User: How can an antibody grip a largely helical patch where greasy side chains lie beside charged ones? The target is an EthD family reductase from Halioglobus maricola.

Target sequence: MLGEHIVIKLVYCIAKRDDVDLADFYRIWLEEHGPLVKSLASDLQAVKYVQSHTILPQVNQMFKGARDGLGDPFEGITEVWWESEEDLTQALQTPEGLRAAARLVEDESRIIDFAKSRVFMTEEHTIF

Starting antibody Fv: VH: QVQLQESGPGLVAPSQSLSITCTVSGFSVEDYLLNWVRQPPGKGLEWLGMIAWFNATFYNSALKSRLSISKDNSKSQVFLKMNSLHTDDTARYYCARANYTYFKYWGQGTTLTVSS VL: DIVLTQSPASLSASVGETVTITCRASGNIESFLAWYQQKQGKSPQLLVYYASRLADGVPSRFSGSGSGTQYSLKINSLQPEDFGSYYCQHSYDYPFTFGGGTKLEIK

Co-folded model of the target and the binder:
Amino acid sequence: MLGEHIVIKLVYCIAKRDDVDLADFYRIWLEEHGPLVKSLASDLQAVKYVQSHTILPQVNQMFKGARDGLGDPFEGITEVWWESEEDLTQALQTPEGLRAAARLVEDESRIIDFAKSRVFMTEEHTIF
Amino acid sequence: QVQLQESGPGLVAPSQSLSITCTVSGFSVEDYLLNWVRQPPGKGLEWLGMIAWFNATFYNSALKSRLSISKDNSKSQVFLKMNSLHTDDTARYYCARANYTYFKYWGQGTTLTVSS
Amino acid sequence: DIVLTQSPASLSASVGETVTITCRASGNIESFLAWYQQKQGKSPQLLVYYASRLADGVPSRFSGSGSGTQYSLKINSLQPEDFGSYYCQHSYDYPFTFGGGTKLEIK
Repeated sequence: MLGEHIVIKLVYCIAKRDDVDLADFYRIWLEEHGPLVKSLASDLQAVKYVQSHTILPQVNQMFKGARDGLGDPFEGITEVWWESEEDLTQALQTPEGLRAAARLVEDESRIIDFAKSRVFMTEEHTIF
Repeated sequence: QVQLQESGPGLVAPSQSLSITCTVSGFSVEDYLLNWVRQPPGKGLEWLGMIAWFNATFYNSALKSRLSISKDNSKSQVFLKMNSLHTDDTARYYCARANYTYFKYWGQGTTLTVSS
Repeated sequence: DIVLTQSPASLSASVGETVTITCRASGNIESFLAWYQQKQGKSPQLLVYYASRLADGVPSRFSGSGSGTQYSLKINSLQPEDFGSYYCQHSYDYPFTFGGGTKLEIK
């Protein structure tokens, strides 16, 4: 759809640092990092932020057992939405947006293993 | 290995224009923030400007009217252009790669002398 | 523009001493401050970023601290290789600016 603004979503598959306790990881992520993201949302021009914490480890092992070579689950995912690609790219061309991005990366480094994590942009296609 | 190397004319007359090239290897100029910094002889560091993602450019306020930064991704090069040179523009010119906010990788610098 | 004022402009100290260099910003820079070491005739080298984070390969005798408008670089147990010039730099807003520098000489 040329010329349309298409909602886009960042997906961040998060691996915990080995030296952070699992309970501390989820607490810091939700109670410290989450509020920081909320406070910076307007500088990033982000319109929605959701944390999904990994649960049900026995069910996750069942999923893994059914698929040869499937890696271990991440400790969770972060999703962030923008109204358009232009909003995201415009935010990253401003001093306040660059500052917000830098602050978030520094805060993430307290609990996230970047080498084991993956982040990428997506476009949603609702099936049901 | 990340490397940056500056090259330029060395000696230029006042009122002329300067072009300095930063040639990089070990990374794509599309993916990083490339900065120019100069240092007059015996003096401190002065930030000149930056080219960021999507060709956004930011410049030193005092020099903005005389500066232009551009890049050629296919040649792995970033260019600093400066017009209306003065003898006060005599300095060592560095390019540096930023990770958002700080400069971990620097070139060795190239000296420009502005003299009659 | 945010102005960074470094002090002292020059400093002499002996091997084994501890020194502190300060950097004052004309406005709140929210810890977006880096420290660089520059030896005579060489390119600057990053020491500290985000006010207190040590860059890879930098000895632990270096430390940064501060917040708001006041920042410091501390060098414990000076070594002969530590002499040279030191610069602070902010990245809070554009333009980025450097402090005026501190020349550290070893007695």

Model: It has to cover nonpolar surface while accommodating the neighboring arginines and glutamate. All structures and binding effects here are computed, not measured. Numbering runs sequentially along each chain.

User: What comes of light-chain lysine in place of Tyr50 and histidine in place of Tyr94?

Model: A predicted loss. Tyr50 hydrogen-bonds to target Arg103 and touches Glu106, whereas lysine sets a positive charge near that arginine, probably repelling it. His94 keeps target Pro95 but loses Leu98.

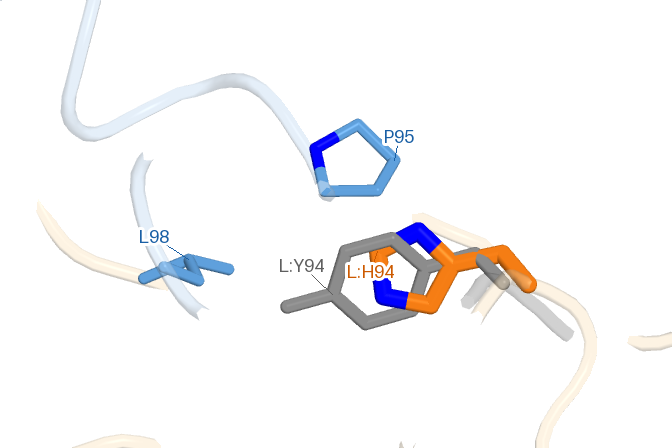
Light-chain histidine (orange) in place of Tyr94 (gray), with target Pro95 and Leu98 (blue). The close-ups each come from a single predicted structure, whose polar contacts are dashed; the discussion ignores those that don't recur across predictions.

User: And isoleucine in place of heavy-chain Ala56, with serine in place of light-chain Tyr92?

Model: Computed binding goes down sharply. The original residues meet target Gln93 and Arg99, respectively, but the variant cannot be placed reliably, so contacts offer no explanation.

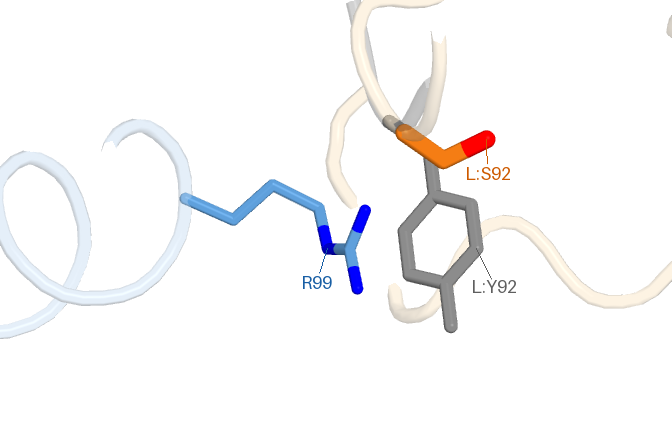
Serine in place of light-chain Tyr92, with target Arg99.

User: Histidine in place of heavy-chain Phe54, with threonine in place of light-chain Tyr92?

Model: This is predicted to be deleterious. Histidine keeps target Thr89 but loses Gln93. Threonine preserves the backbone hydrogen bond to target Arg99 without tyrosine's packing, suggesting that the ring contributes too.

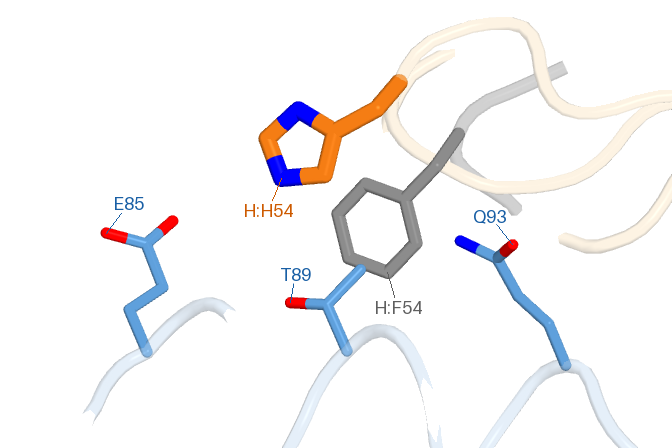
Histidine in place of heavy-chain Phe54, with target Glu85, Thr89 and Gln93.

User: What about light-chain threonine in place of Phe32 and tyrosine in place of Asp93?

Model: Binding is less likely, by the model. Tyr93 retains target Pro95 and adds a hydrogen bond to Glu96, but position 32 lets go of target Arg99, which may cost more.

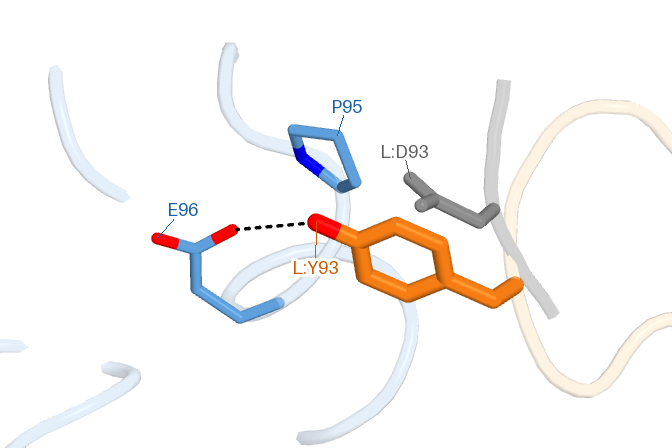
Tyrosine in place of light-chain Asp93, with target Pro95 and Glu96.

User: Heavy-chain asparagine in place of Phe54 and arginine in place of Tyr100?

Model: A large predicted loss. Asparagine only grazes target Thr89 and Gln93, while arginine keeps target Ala102 and Val105 but loses Leu98 and Ala101. A charged group probably suits this nonpolar patch poorly, though either replacement could be responsible.

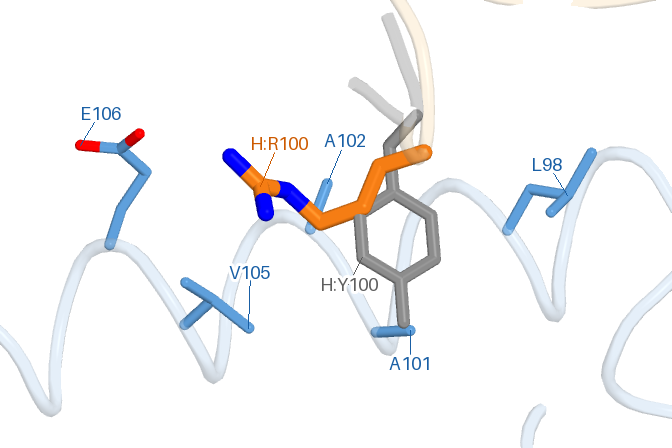
Arginine in place of heavy-chain Tyr100, with target Leu98, Ala101, Ala102, Val105 and Glu106.

User: Heavy-chain phenylalanine in place of Trp53 and aspartate in place of Thr101?

Model: The pair is predicted to be neutral and is not kept. The smaller ring still reaches target Leu98, while aspartate mostly withdraws from target Ala102. New contacts from heavy-chain Phe54 and Phe58 may compensate.

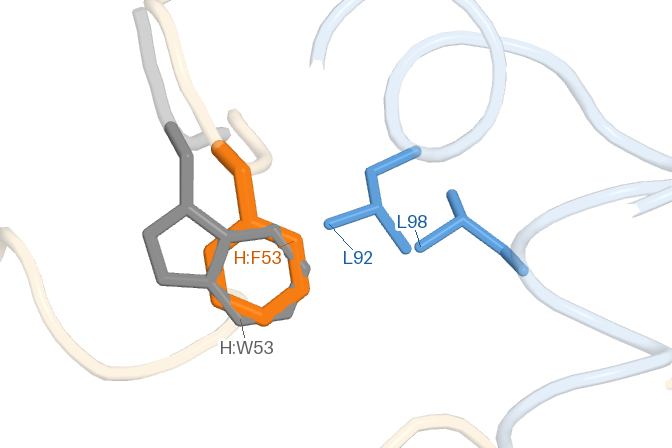
Phenylalanine in place of heavy-chain Trp53, with target Leu92 and Leu98.

User: Suppose heavy-chain phenylalanine in place of Trp53 comes with leucine in place of Ala56?

Model: Computed binding goes down. Leucine touches target Gln93 as alanine does, but Phe53 and light-chain Tyr94 both lose target Leu98. Extra bulk at position 56 may shift the fit.

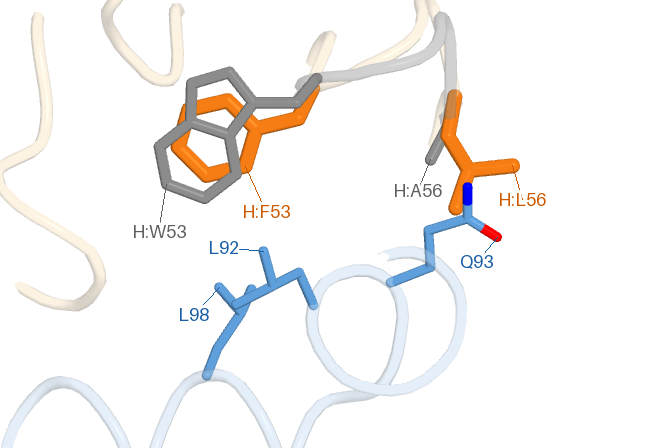
Heavy-chain phenylalanine in place of Trp53 and leucine in place of Ala56, with target Leu92, Gln93 and Leu98.

User: Light-chain tyrosine in place of Phe32 and arginine in place of Tyr92?

Model: This round brings a predicted loss. Both positions still lie against target Arg99, and the backbone hydrogen bond survives, but Arg92 brings like charges together, a plausible penalty.

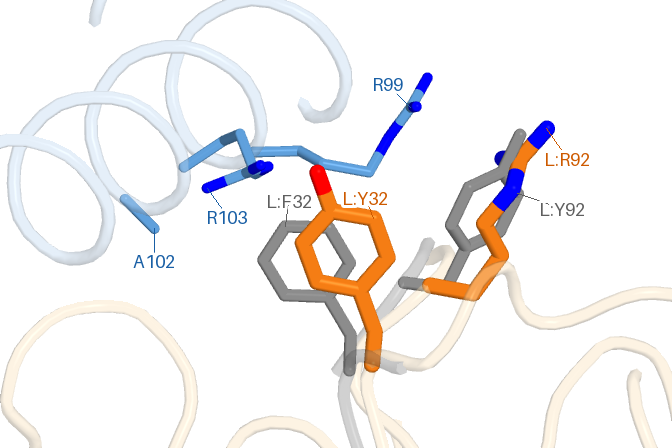
Light-chain tyrosine in place of Phe32 and arginine in place of Tyr92, with target Arg99, Ala102 and Arg103.

User: Light-chain aspartate in place of Ser31 and lysine in place of Arg53?

Model: A predicted gain, so this succeeds the starting antibody as the working design. The contacts do not explain it. Neither residue at 31 steadily touches the target, and lysine only brushes target Glu106, where arginine forms a salt bridge. Elsewhere, heavy-chain Phe58 gains target Gln93, and light-chain Tyr50 loses its hydrogen bond.

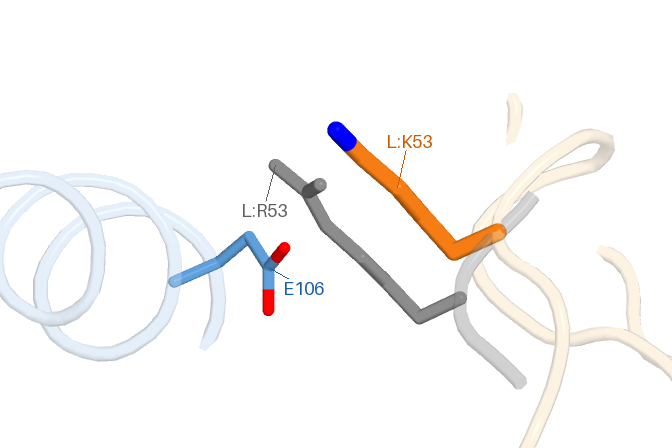
Lysine in place of light-chain Arg53, with target Glu106.

User: Leucine in place of heavy-chain Tyr100, with tryptophan in place of light-chain Phe96?

Model: Computed binding goes up, and both join the working design. Leucine gives up target Ala101 but holds Leu98, Ala102 and Val105. Tryptophan rests against target Leu98, which phenylalanine scarcely reaches. A closer nonpolar fit is plausible, though neither replacement can be credited alone.

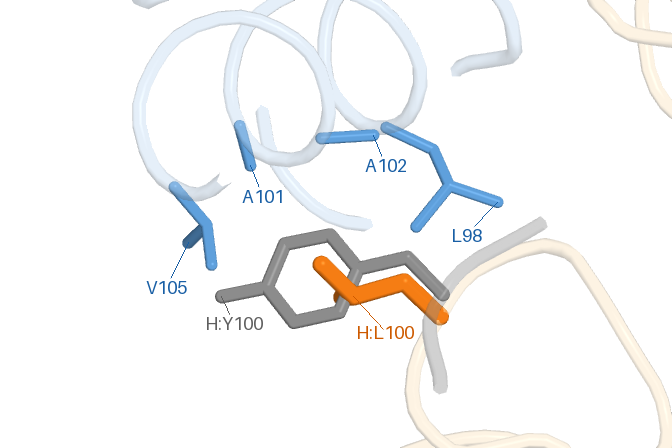
Leucine in place of heavy-chain Tyr100, with target Leu98, Ala101, Ala102 and Val105.

User: Tyrosine in place of heavy-chain Phe54, with histidine in place of light-chain Asp93?

Model: By the model, this is far less likely to bind. Tyrosine gains a hydrogen bond to target Glu85 but loses Gln93, while histidine stays on target Pro95. A shifted ring or the missing negative charge could be the cause.

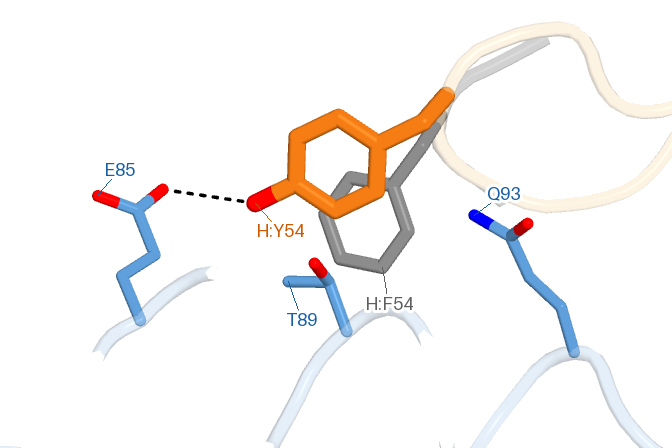
Tyrosine in place of heavy-chain Phe54, with target Glu85, Thr89 and Gln93.

User: Tryptophan in place of heavy-chain Phe58, with glycine in place of light-chain Asp93?

Model: Together they are predicted to be deleterious. Their respective contacts with target Gln93 and Pro95 fade, and light-chain Trp96 loses target Leu98, suggesting a looser interface.

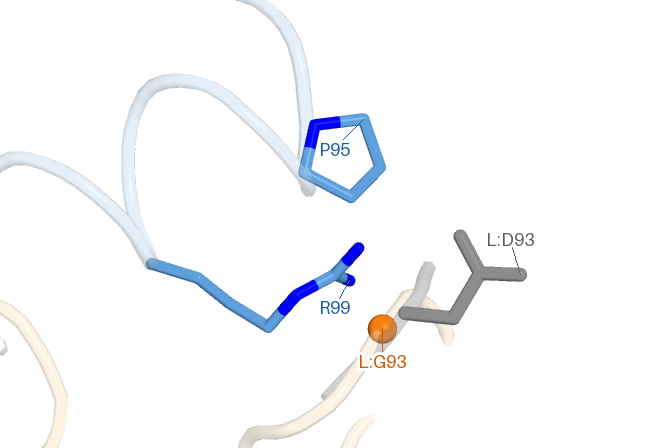
Glycine in place of light-chain Asp93, with target Pro95 and Arg99.

User: Heavy-chain serine in place of Phe54 and glutamine in place of Phe58?

Model: A predicted loss follows. Serine hydrogen-bonds to target Gln93, but both rings that lean on that residue are gone, and Gln58 makes no lasting contact. Heavy-chain Trp53 and Leu100 also leave target Leu98. The new bond apparently cannot repay the lost packing.

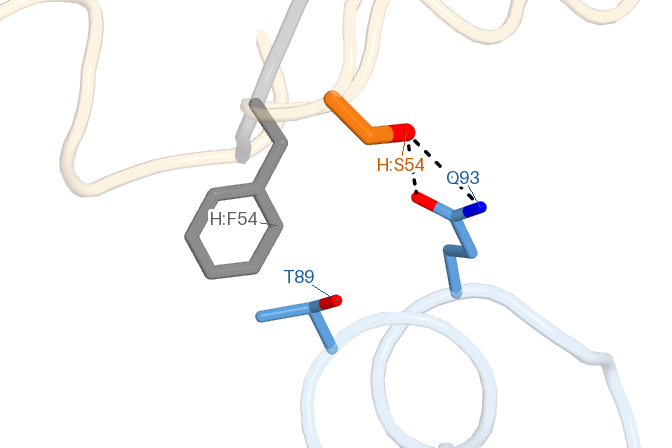
Serine in place of heavy-chain Phe54, with target Thr89 and Gln93.

User: Proline in place of heavy-chain Val29, with aspartate in place of light-chain Glu30?

Model: Computed binding is about level, so the working design stands. Position 29 stays off the target, and aspartate preserves glutamate's salt bridge and backbone hydrogen bond to target Arg103.

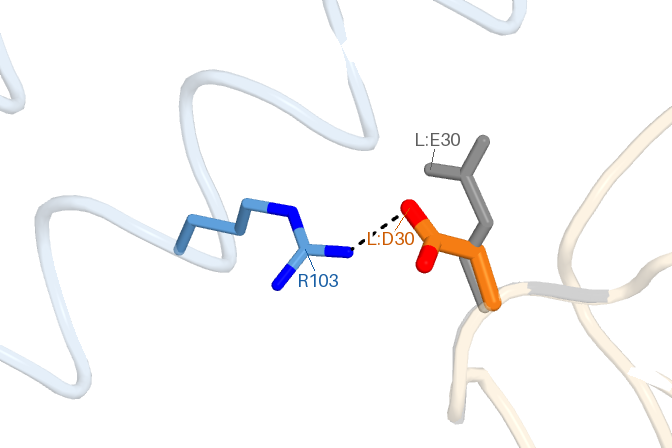
Aspartate in place of light-chain Glu30, with target Arg103.

User: And methionine in place of heavy-chain Leu34, again with aspartate in place of light-chain Glu30?

Model: This too is predicted to be neutral, and neither is kept. Position 34 has no stable target contact either way, and the shorter acid again holds target Arg103, so either length seems acceptable.

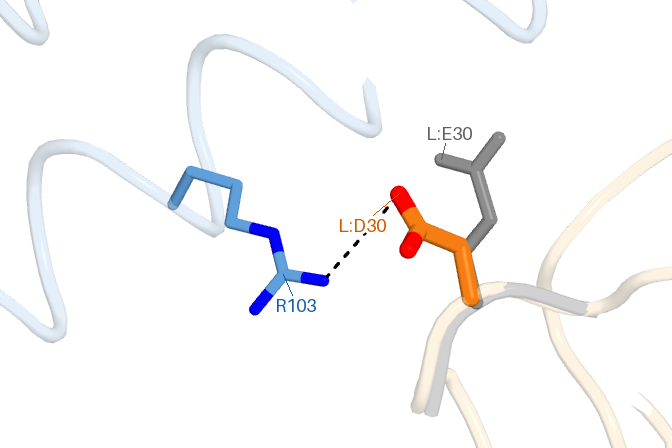
Aspartate in place of light-chain Glu30, beside target Arg103.

User: Light-chain methionine in place of Glu30 and histidine in place of Lys53?

Model: Computed binding falls. Methionine gives up the bonds to target Arg103. Lys53, which does form a salt bridge with target Glu106 in the current working design, yields to a hydrogen-bonding histidine. Losing these charge pairs is the likely cost.

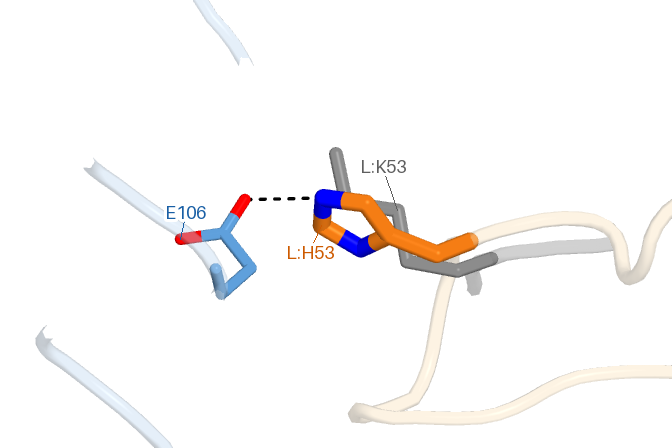
Histidine in place of light-chain Lys53, with target Glu106.

User: Glycine in place of both heavy-chain Leu100 and light-chain Tyr50?

Model: That is a predicted loss. Without side chains, position 100 leaves target Leu98, Ala102 and Val105, and position 50 leaves target Glu106. Lost packing and floppier loops may both contribute.

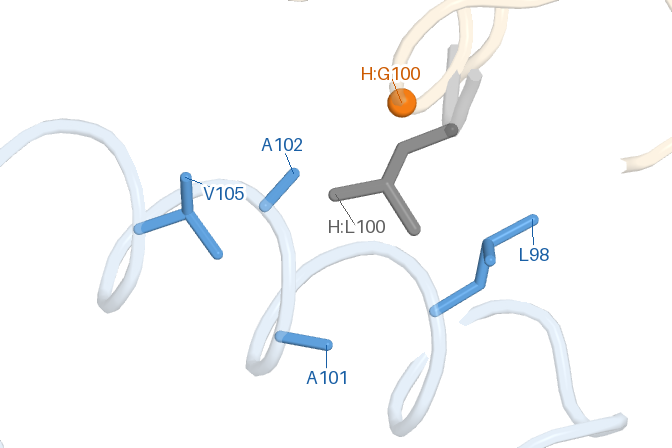
Glycine in place of heavy-chain Leu100, with target Leu98, Ala101, Ala102 and Val105.

User: Which design comes out best overall?

Model: The working design with heavy-chain Leu100 and light-chain Asp31, Lys53 and Trp96. It shows a large predicted gain over the start, with moderate confidence in its modelled interface.

Final sequence: VH: QVQLQESGPGLVAPSQSLSITCTVSGFSVEDYLLNWVRQPPGKGLEWLGMIAWFNATFYNSALKSRLSISKDNSKSQVFLKMNSLHTDDTARYYCARANLTYFKYWGQGTTLTVSS VL: DIVLTQSPASLSASVGETVTITCRASGNIEDFLAWYQQKQGKSPQLLVYYASKLADGVPSRFSGSGSGTQYSLKINSLQPEDFGSYYCQHSYDYPWTFGGGTKLEIK

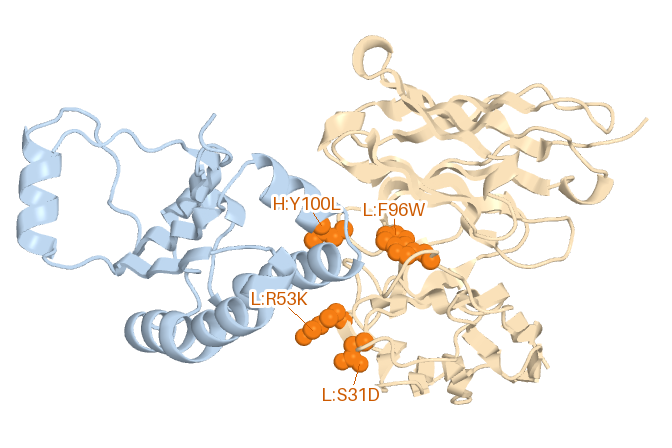
The final complex, with the target pale blue, the binder pale orange and side chains differing from the start as orange spheres.

User: So what does this target want from a binder?

Model: The predictions favor a nonpolar center with matched charges beside it, although paired replacements leave individual contributions uncertain. Heavy-chain Leu100 covers target Leu98, Ala102 and Val105, joined at Leu98 by heavy-chain Trp53 and light-chain Trp96. Around target Gln93, the model prefers heavy-chain phenylalanines at 54 and 58 and a small alanine at 56.

On the light chain, it favors the rings of Phe32 and Tyr92 against target Arg99, Asp93 and Tyr94 against target Pro95, either acid at 30 for target Arg103, and Tyr50 and Lys53 beside target Glu106. The predictions argue against placing positive charges next to the target's arginines, stripping contact residues to glycine, or trading aromatic packing for a new hydrogen bond.